Editing a nanobody against ribonuclease VapC

The target is the bacterial ribonuclease VapC: MRAVLDASALLALLLDEPGAQRVEEALAEGAAISAVNLAEALSKLAERGGDPKGVRDRLKREGILGEVLVVFPFTEEDALGVARLRPLTRSLGLSLGDRACLALAQRLNLPALTADASWGALSLGVAVEVVR

The starting binder is a nanobody, numbered sequentially along its chain: QVKLEESGGGLVQAGGSLRLSCAASGSTSSINLMGWFRQAPGKEREFVADINARRDKTYYADSVKGRFTIYRDNYKNTVYLQMNSLKPEDTAVYYCNAFIFRGVKDYWGQGTQVTVSS

Predicted starting complex, target first:
């Protein structure tokens, strides 16, 4: 498994934005995403007039969602990880969803893949890769 | 660009069979899913079936499961829908769809009419 995606990384691919190719390459090697970050990405599609159920269903039928991109539930352990990250990430204003991604990356011992360049300033012991 | 061309529609009696074809041309190597939707007059377009590029995953709407079968020939870039045990409720315009994951892109055919008489 290559990396844990945040919502911005998944959206870069879904919206064909800069960084989409890097995300697609990571998916080909296998990736993980928190259900929280999947919810954020699908919510953004809905706000832009998209069809989140249709996209989710087709990603599953294609064999991407659930096989190549593994969705992890948000657990009590993740909740503790998110809480511990709050004081360490407050200066960057990272959301609960951003910290869910980082918490999952920490416990899986995988880099976090993001389209948000501000994550490059993090010093958390988890590798961060910015796709843009 | 992906262009889709449907064929095989027509008039058939209830209990009969039809086979729809949809040939894709253009940038076909990027297509992740091919499939069929249908729309009856005054109703919303609804999903019927699809198949992925690797042909190891197929999906069917509950209303057609067990009666319809989808196949894909990657050399011809063509998807087929075998429709058996047709019912008047299956009467609709059937649209071929090609879906590309990157960019959430949908391409649609012009539609082919299927009419099932009782």
């Amino acid at each position: 498994m290559r990396a844990v995606l945040d919502a911005s990384a998944l959206l870069a691919l879904l919206l064909d934005e800069p960084g989409a190719q890097r995300v697609e390459e990571a998916l080909a090697e296998g990736a993980a995403i928190s259900a929280v970050n999947l919810a954020e990405a699908l919510s953004k599609l809905a706000e832009r007039g998209g069809d989140p159920k249709g996209v989710r269903d087709r990603l599953k039928r294609e064999g991407i969602l659930g096989e190549v991109l593994v969705v992890f539930p948000f657990t009590e352990e993740d909740a503790l990880g998110v809480a511990r990250l709050r004081p360490l990430t407050r200066s960057l204003g990272l959301s609960l969803g951003d910290r869910a991604c980082l918490a999952l990356a920490q416990r899986l011992n995988l880099p976090a893949l993001t389209a948000d360049a501000s994550w490059g300033a993090l010093s958390l012991g988890v590798a961060v890769e910015v796709v843009r | 660009q992906v262009k889709l061309e449907e064929s095989g529609g027509g008039l058939v009696q209830a209990g009969g069979s039809l086979r729809l074809s949809c040939a894709a041309s253009g940038s076909t190597s990027s297509i992740n899913l091919m499939g069929w939707f249908r729309q009856a007059p005054g109703k919303e377009r609804e999903f019927v079936a699809d198949i992925n590029a690797r042909r190891d995953k197929t999906y069917y709407a509950d209303s057609v499961k067990g009666r319809f079968t989808i196949y894909r020939d990657n050399y011809k870039n063509t998807v087929y829908l075998q429709m058996n045990s047709l019912k008047p409720e299956d009467t609709a315009v059937y649209y071929c769809n090609a879906f590309i994951f990157r960019g959430v892109k949908d391409y649609w055919g012009q539609g082919t009419q299927v009419t099932v008489s009782s």

Every structure and binding outcome here comes from computation, and nothing has been measured.

Round 1. Binder F101 rests against target L13, L59, E62 and I64. Its CDR3 neighbours form backbone hydrogen bonds, G103 with target L13 and L14, and V104 with L14 while also touching target V55. Is it correct to say that the F101V, G103M, V104F variant outperforms the starting design?

Prediction: No, it is expected to underperform by a wide margin. The variant cannot be placed reliably on the target, and the three effects cannot be separated. The starting design remains the running best.

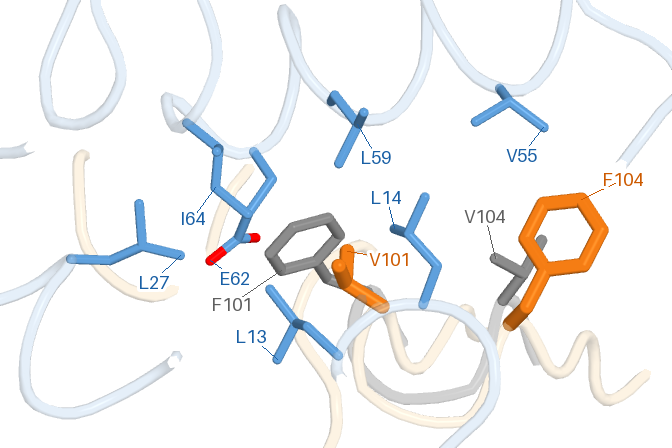
F101V and V104F near target L13, L14, V55, L59 and I64, with old side chains gray, new ones orange and target residues blue. Dashes in these pictures mark polar contacts in a single prediction; the description keeps to bonds found in a majority of the models.

Round 2. Binder L33 touches target R58 and E62, F101 meets the hydrophobic target residues L13, L59 and I64, and D106 forms a salt bridge with target R58. Which direction does binding move with L33Y, F101E and D106S?

Prediction: Steeply downward in the model, with no dependable binding geometry. Placing a charge among hydrophobic residues and removing a salt bridge could each be costly.

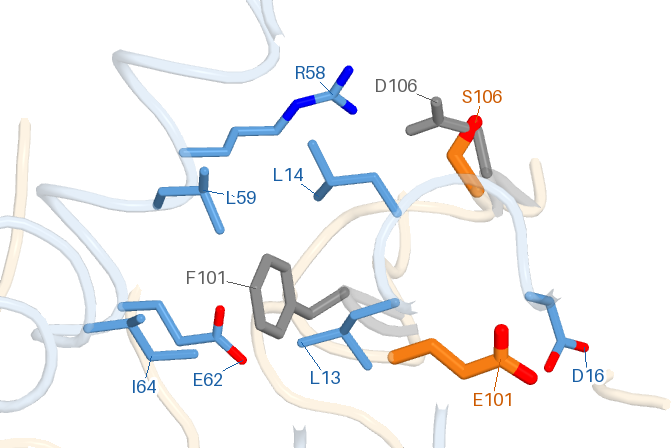
F101E and D106S, overlaid on the earlier pose, with target L13, R58, L59 and I64.

Round 3. Binder G103 hydrogen-bonds to target L13 and L14, backbone to backbone. What's the binding outcome of G103N?

Prediction: A reduction in computed binding, with the new contacts uncertain. Having no side chain, glycine probably lets the loop bend and approach the target backbone in a way asparagine cannot.

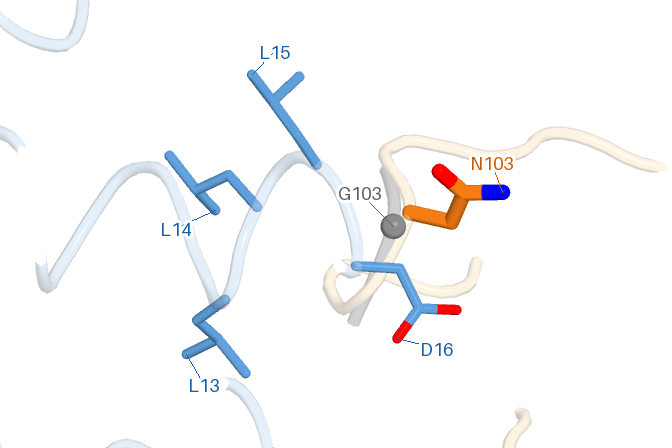
G103N beside target L13, L14, L15 and D16.

Round 4. Binder G103 pairs with the backbone of target L13 and L14, and binder D106 with the charge of target R58. What do G103V and D106Y do to affinity?

Prediction: They greatly lower predicted affinity, and no trustworthy complex emerges. Branched valine may crowd the backbone pairing, while tyrosine cannot supply aspartate's negative charge.

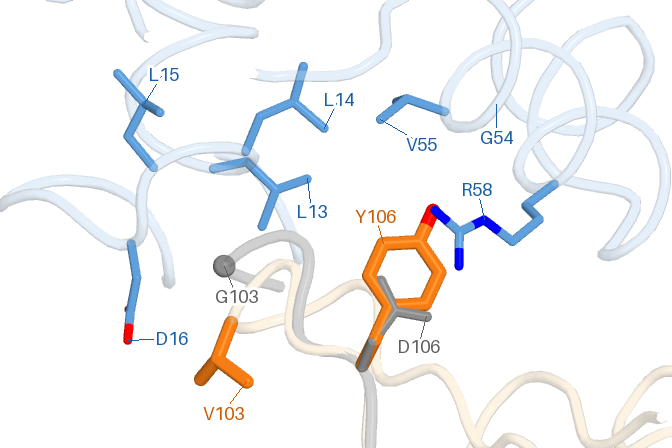
G103V and D106Y, superimposed on the earlier pose, with target L13, L14 and R58.

Round 5. In CDR2, binder D50 lies against target R61 and forms a salt bridge with it. What would you expect if D50F were applied?

Prediction: Expect much weaker binding. The model cannot settle where this variant sits, but a bulky, uncharged ring would plausibly leave the target arginine without its partner.

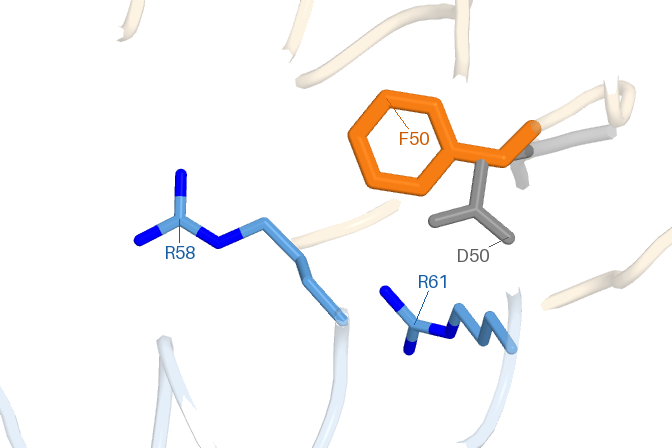
D50F with target R58 and R61.

Round 6. Two binder rings lean on target arginines, Y59 of CDR2 on R61 and F99 of CDR3 on R58. Is it correct to say that the Y59D, F99Q variant outperforms the running best?

Prediction: No, its modelled binding falls far short, and its placement is unclear. Aromatic rings give arginine a broad surface to lie against, which these smaller polar residues probably fail to replace.

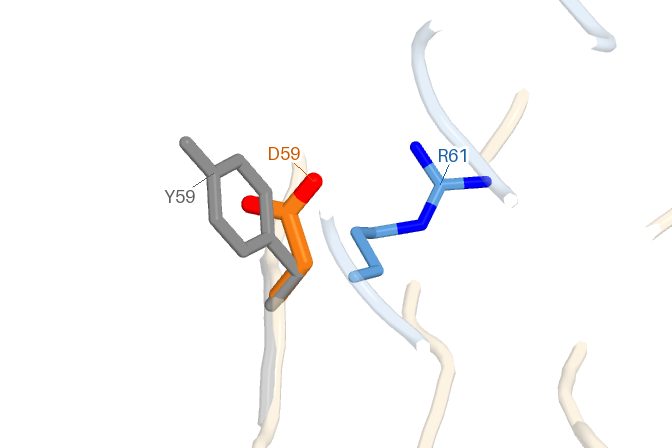
Y59D, laid onto the earlier pose, beside target R61.

Round 7. Binder G103 holds target L13 and L14 through its backbone alone. Which direction does binding move with G103L?

Prediction: Sharply downward, by computation, and without a reliable pose. Leucine does not help despite the target leucines nearby. Since a polar and a hydrophobic replacement each lose on their own, the position likely needs glycine's small size or flexibility.

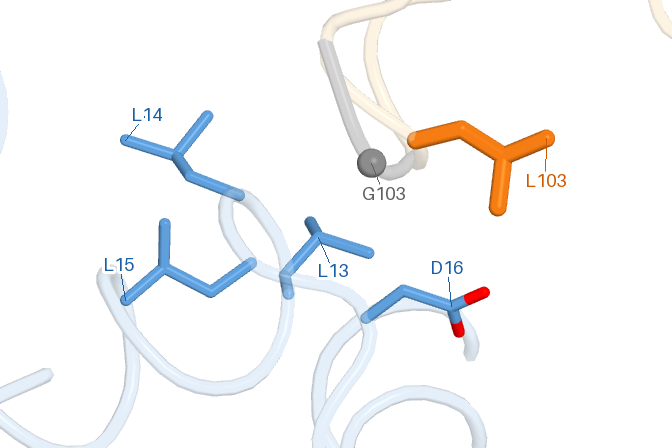
G103L, overlaid on the earlier pose, with target L13, L14, L15 and D16.

Round 8. Binder D50 offers its negative charge to target R61. What's the binding outcome of D50Q?

Prediction: A large reduction in predicted binding, with no contacts firm enough to describe. Glutamine can hydrogen-bond but is neutral and longer. Together with D50F, this suggests that aspartate's charge, and perhaps its short reach, is what suits the site.

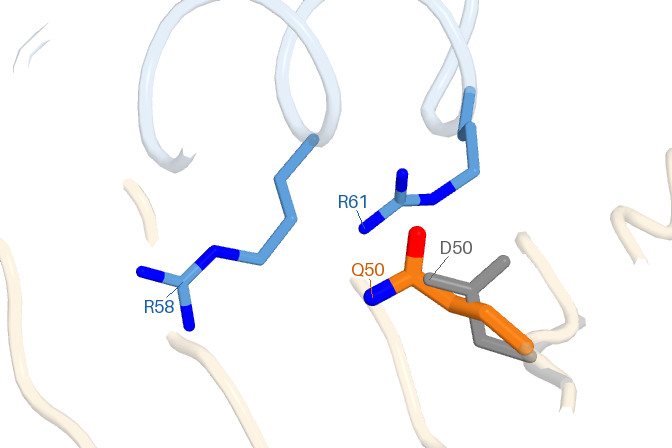
D50Q, set on the earlier pose, near target R58 and R61.

Round 9. Binder N32, in CDR1, hydrogen-bonds to target E62. Binder Y59 touches target R61, and binder F101 meets target L13, L59, E62 and I64. What do N32R, Y59S and F101E do to affinity?

Prediction: They lower computed affinity severely and leave the docking uncertain. Arginine might in principle pair with target E62, but the variant also gives up a ring and again points glutamate at a hydrophobic patch. No single edit can be blamed.

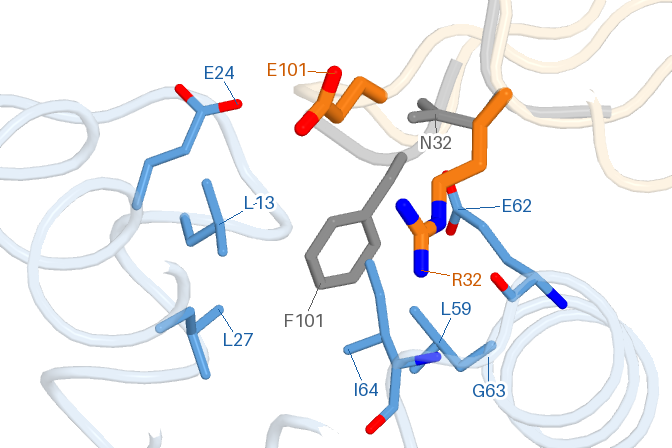
F101E and N32R, superimposed on the earlier pose, with target L13, L59, E62 and I64.

Round 10. Binder N52, in CDR2, only grazes target R61 and E62. What would you expect from N52I?

Prediction: Expect weaker binding. There is no dependable structure to explain it, though a branched hydrophobic side chain that cannot hydrogen-bond may be a poor match for this polar spot.

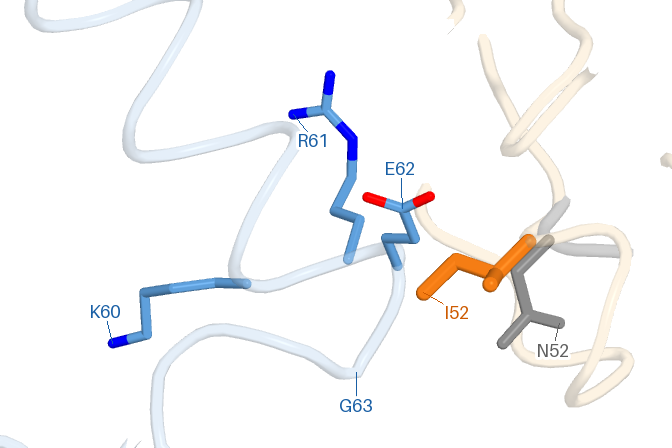
N52I, laid onto the earlier pose, near target K60, R61, E62 and G63.

Round 11. Binder L33, F99 and D106 all meet target R58, the last through a salt bridge, and L33 also touches target E62. Is it correct to say that the L33V, F99Y, D106I variant outperforms the running best?

Prediction: No, it is predicted to do far worse, and its position is unresolved. Altering three partners of one arginine, including the charged one, probably disrupts the site that holds it.

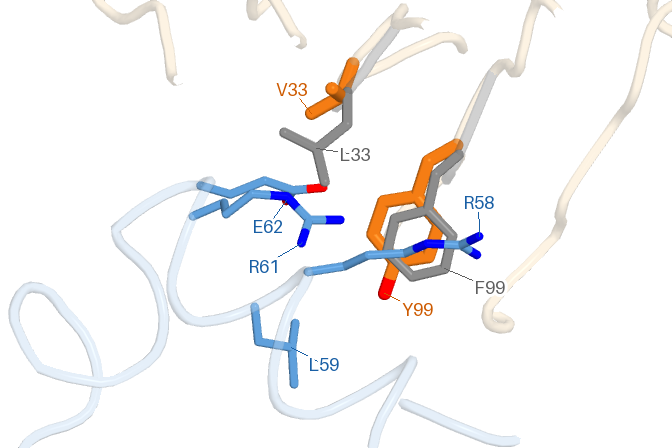
L33V and F99Y with target R58, L59, R61 and E62.

Round 12. Binder N52 brushes target R61 and E62, while binder F99 presses against target R58. Which direction does binding move with N52T and F99D?

Prediction: Far downward in the model, which finds no convincing arrangement. An acid near an arginine does not guarantee a salt bridge, and losing the ring may cost more than the charge returns. Threonine's share is unknown.

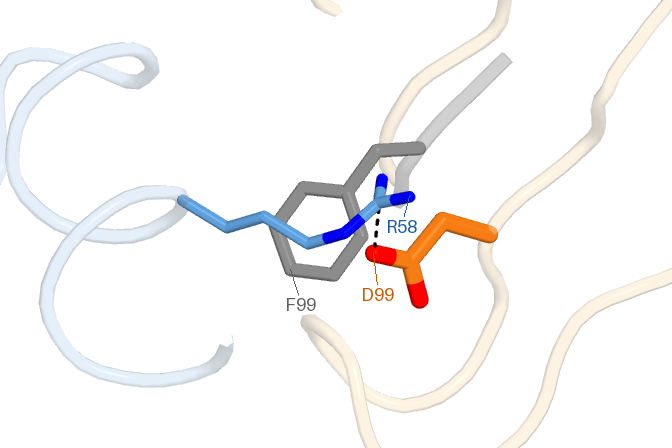
F99D beside target R58.

Round 13. The running best is still the starting design, whose F101 contacts target L13, L59, E62 and I64. What's the binding outcome of F101V alone?

Prediction: A large improvement in predicted binding, and this variant becomes the running best. Binder V101 keeps the contacts with target L13, L59 and I64 and drops the one with E62. Compact valine probably fits the hydrophobic patch with less crowding than the ring. The loss in round 1 therefore seems to stem from G103M, V104F or the combination.

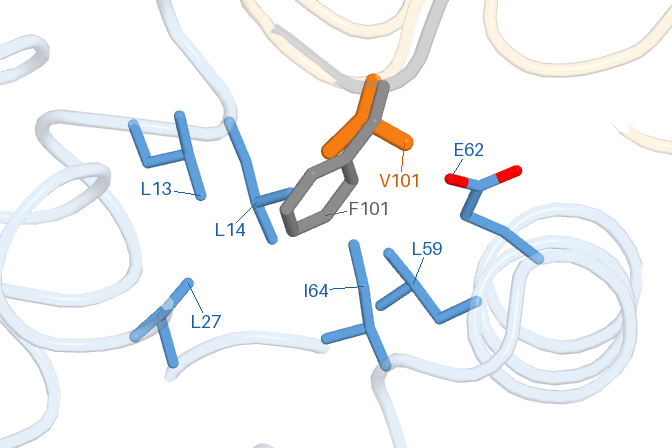
F101V among target L13, L59, E62 and I64.

Round 14. In the design now carrying V101, binder T28 has no steady target contact, and N52 hardly reaches target R61 and E62. What do T28I and N52Q do to affinity?

Prediction: They raise modelled affinity, and both join the running best. Binder Q52 hydrogen-bonds to the backbone of target R61 and E62 and rests against E62. Binder Y59 gains a hydrogen bond to the backbone of target R61, while binder K57 loses its contact with target G63 and its salt bridge with target E67. Glutamine's extra carbon likely brings its amide within bonding reach, although a contribution from T28I cannot be excluded.

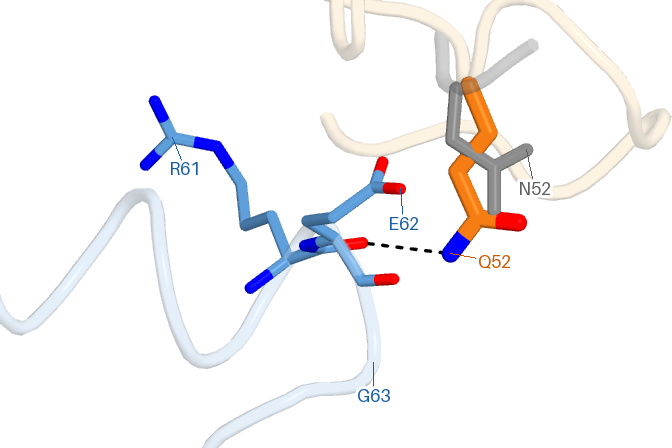
N52Q with target R61, E62 and G63.

Round 15. Binder F99 lies against target R58, V101 sits among target L13, L59 and I64, and K105 forms a salt bridge with target D16. What would you expect if F99R, V101L and K105H were applied?

Prediction: Expect far weaker binding, so the edits are dropped. Binder R99 still touches target R58 but puts two positive charges close together. Binder L101 loses target L59, and binder H105 trades the salt bridge for a backbone hydrogen bond to target R58.

Elsewhere, binder R55 gains a salt bridge with target E67, and binder V104 reaches target R58. However, binder L33 and F47 lose their contacts with target R58 and R61, respectively, and binder Q52 loses its bond to the backbone of target E62. Repulsion, poorer packing and the missing lysine charge may all contribute.

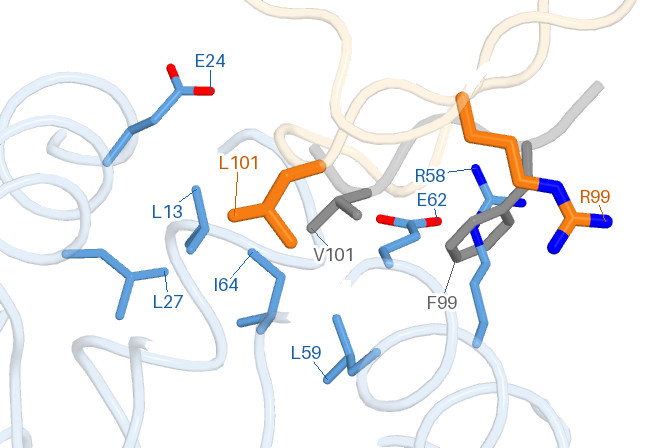
V101L and F99R with target L13, R58, L59 and I64.

Round 16. Binder M34 in CDR1 and R55 and D56 in CDR2 make no lasting contact with the target. Is it correct to say that the M34L, R55G, D56G variant outperforms the running best?

Prediction: Yes, it is computed to bind better, and all three edits carry forward. The new residues have no steady target contacts either, so contacts do not explain the gain. The glycines might ease the CDR2 turn, or leucine might adjust internal packing.

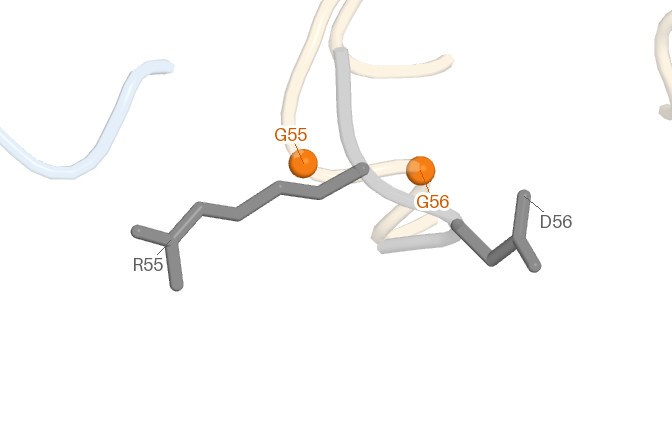
R55G and D56G, with no target residue close enough to be drawn.

Round 17. Binder L33 touches target R58, R61 and E62. Binder Y59 lies against target R61 and bonds to its backbone, while binder V104 touches target L14 and V55 and pairs with the L14 backbone. Which direction does binding move with L33W, Y59Q and V104W?

Prediction: Strongly downward in the model, so the running best stands. Binder W104 keeps the valine's contacts and adds target R58 and L59, and binder Q59 retains both interactions with target R61. Binder W33 hydrogen-bonds to the side chain and backbone of target E62 but leaves R58 and R61.

Nearby, binder N97 gains a hydrogen bond to target R58, and binder F99 now touches target E62. Yet binder N32 loses its bond to target E62, and target R61 loses packing from binder D50 and a hydrogen bond from binder Q52. The bulky tryptophans may make their new contacts at the expense of better ones, though no edit is isolated.

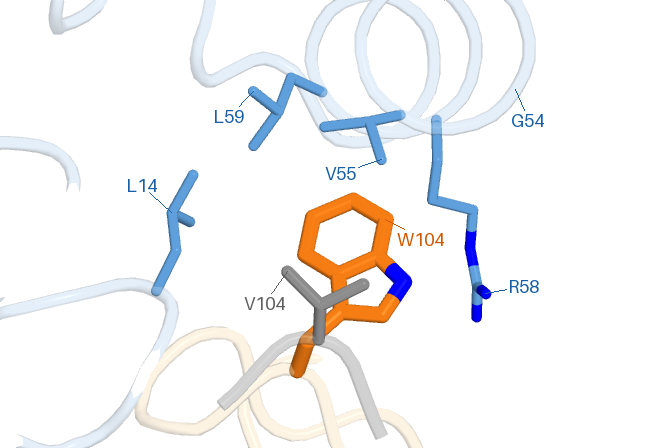
V104W with target L14, V55, R58 and L59.

The best design overall is that of round 16. It carries T28I, M34L, N52Q, R55G, D56G and F101V, has a confidently modelled interface, and is predicted to bind far better than the start.

Its sequence is: QVKLEESGGGLVQAGGSLRLSCAASGSISSINLLGWFRQAPGKEREFVADIQARGGKTYYADSVKGRFTIYRDNYKNTVYLQMNSLKPEDTAVYYCNAFIVRGVKDYWGQGTQVTVSS

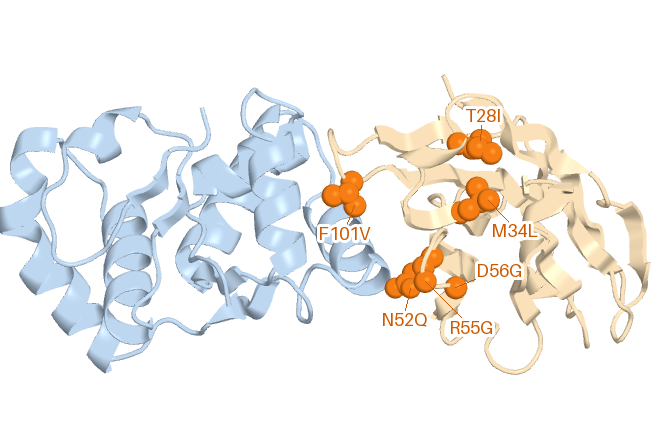
The whole final complex, with the target pale blue, the binder pale orange and the side chains that differ from the start as orange spheres.

What does this target want from a binder? In CDR3, the predictions favor a compact hydrophobic residue at binder position 101, facing target L13, L59 and I64. Valine there is the only gain traced to a single edit. They also favor keeping binder G103 and V104 for backbone pairing along target L13 and L14. Positive charges flank that pair in the best design, with binder R102 bridging to target D16 and E24, and binder K105 to target D16.

Along the target helix bearing R58, R61 and E62, the favored design gives each arginine both an acid and aromatic packing. Binder D106 and F99 serve target R58, and binder D50, F47 and Y59 serve target R61, with binder L33 touching both. Amides complete the site, as binder N32 bonds to target E62 and binder Q52 reaches the target backbone.

The predictions argue most directly against adding a side chain at binder position 103, removing the acid at 50 or placing isoleucine at 52. From combined edits only, they also discourage glutamate at binder position 101, a charge at 99, loss of the acid at 106, and large aromatics at 33 and 104.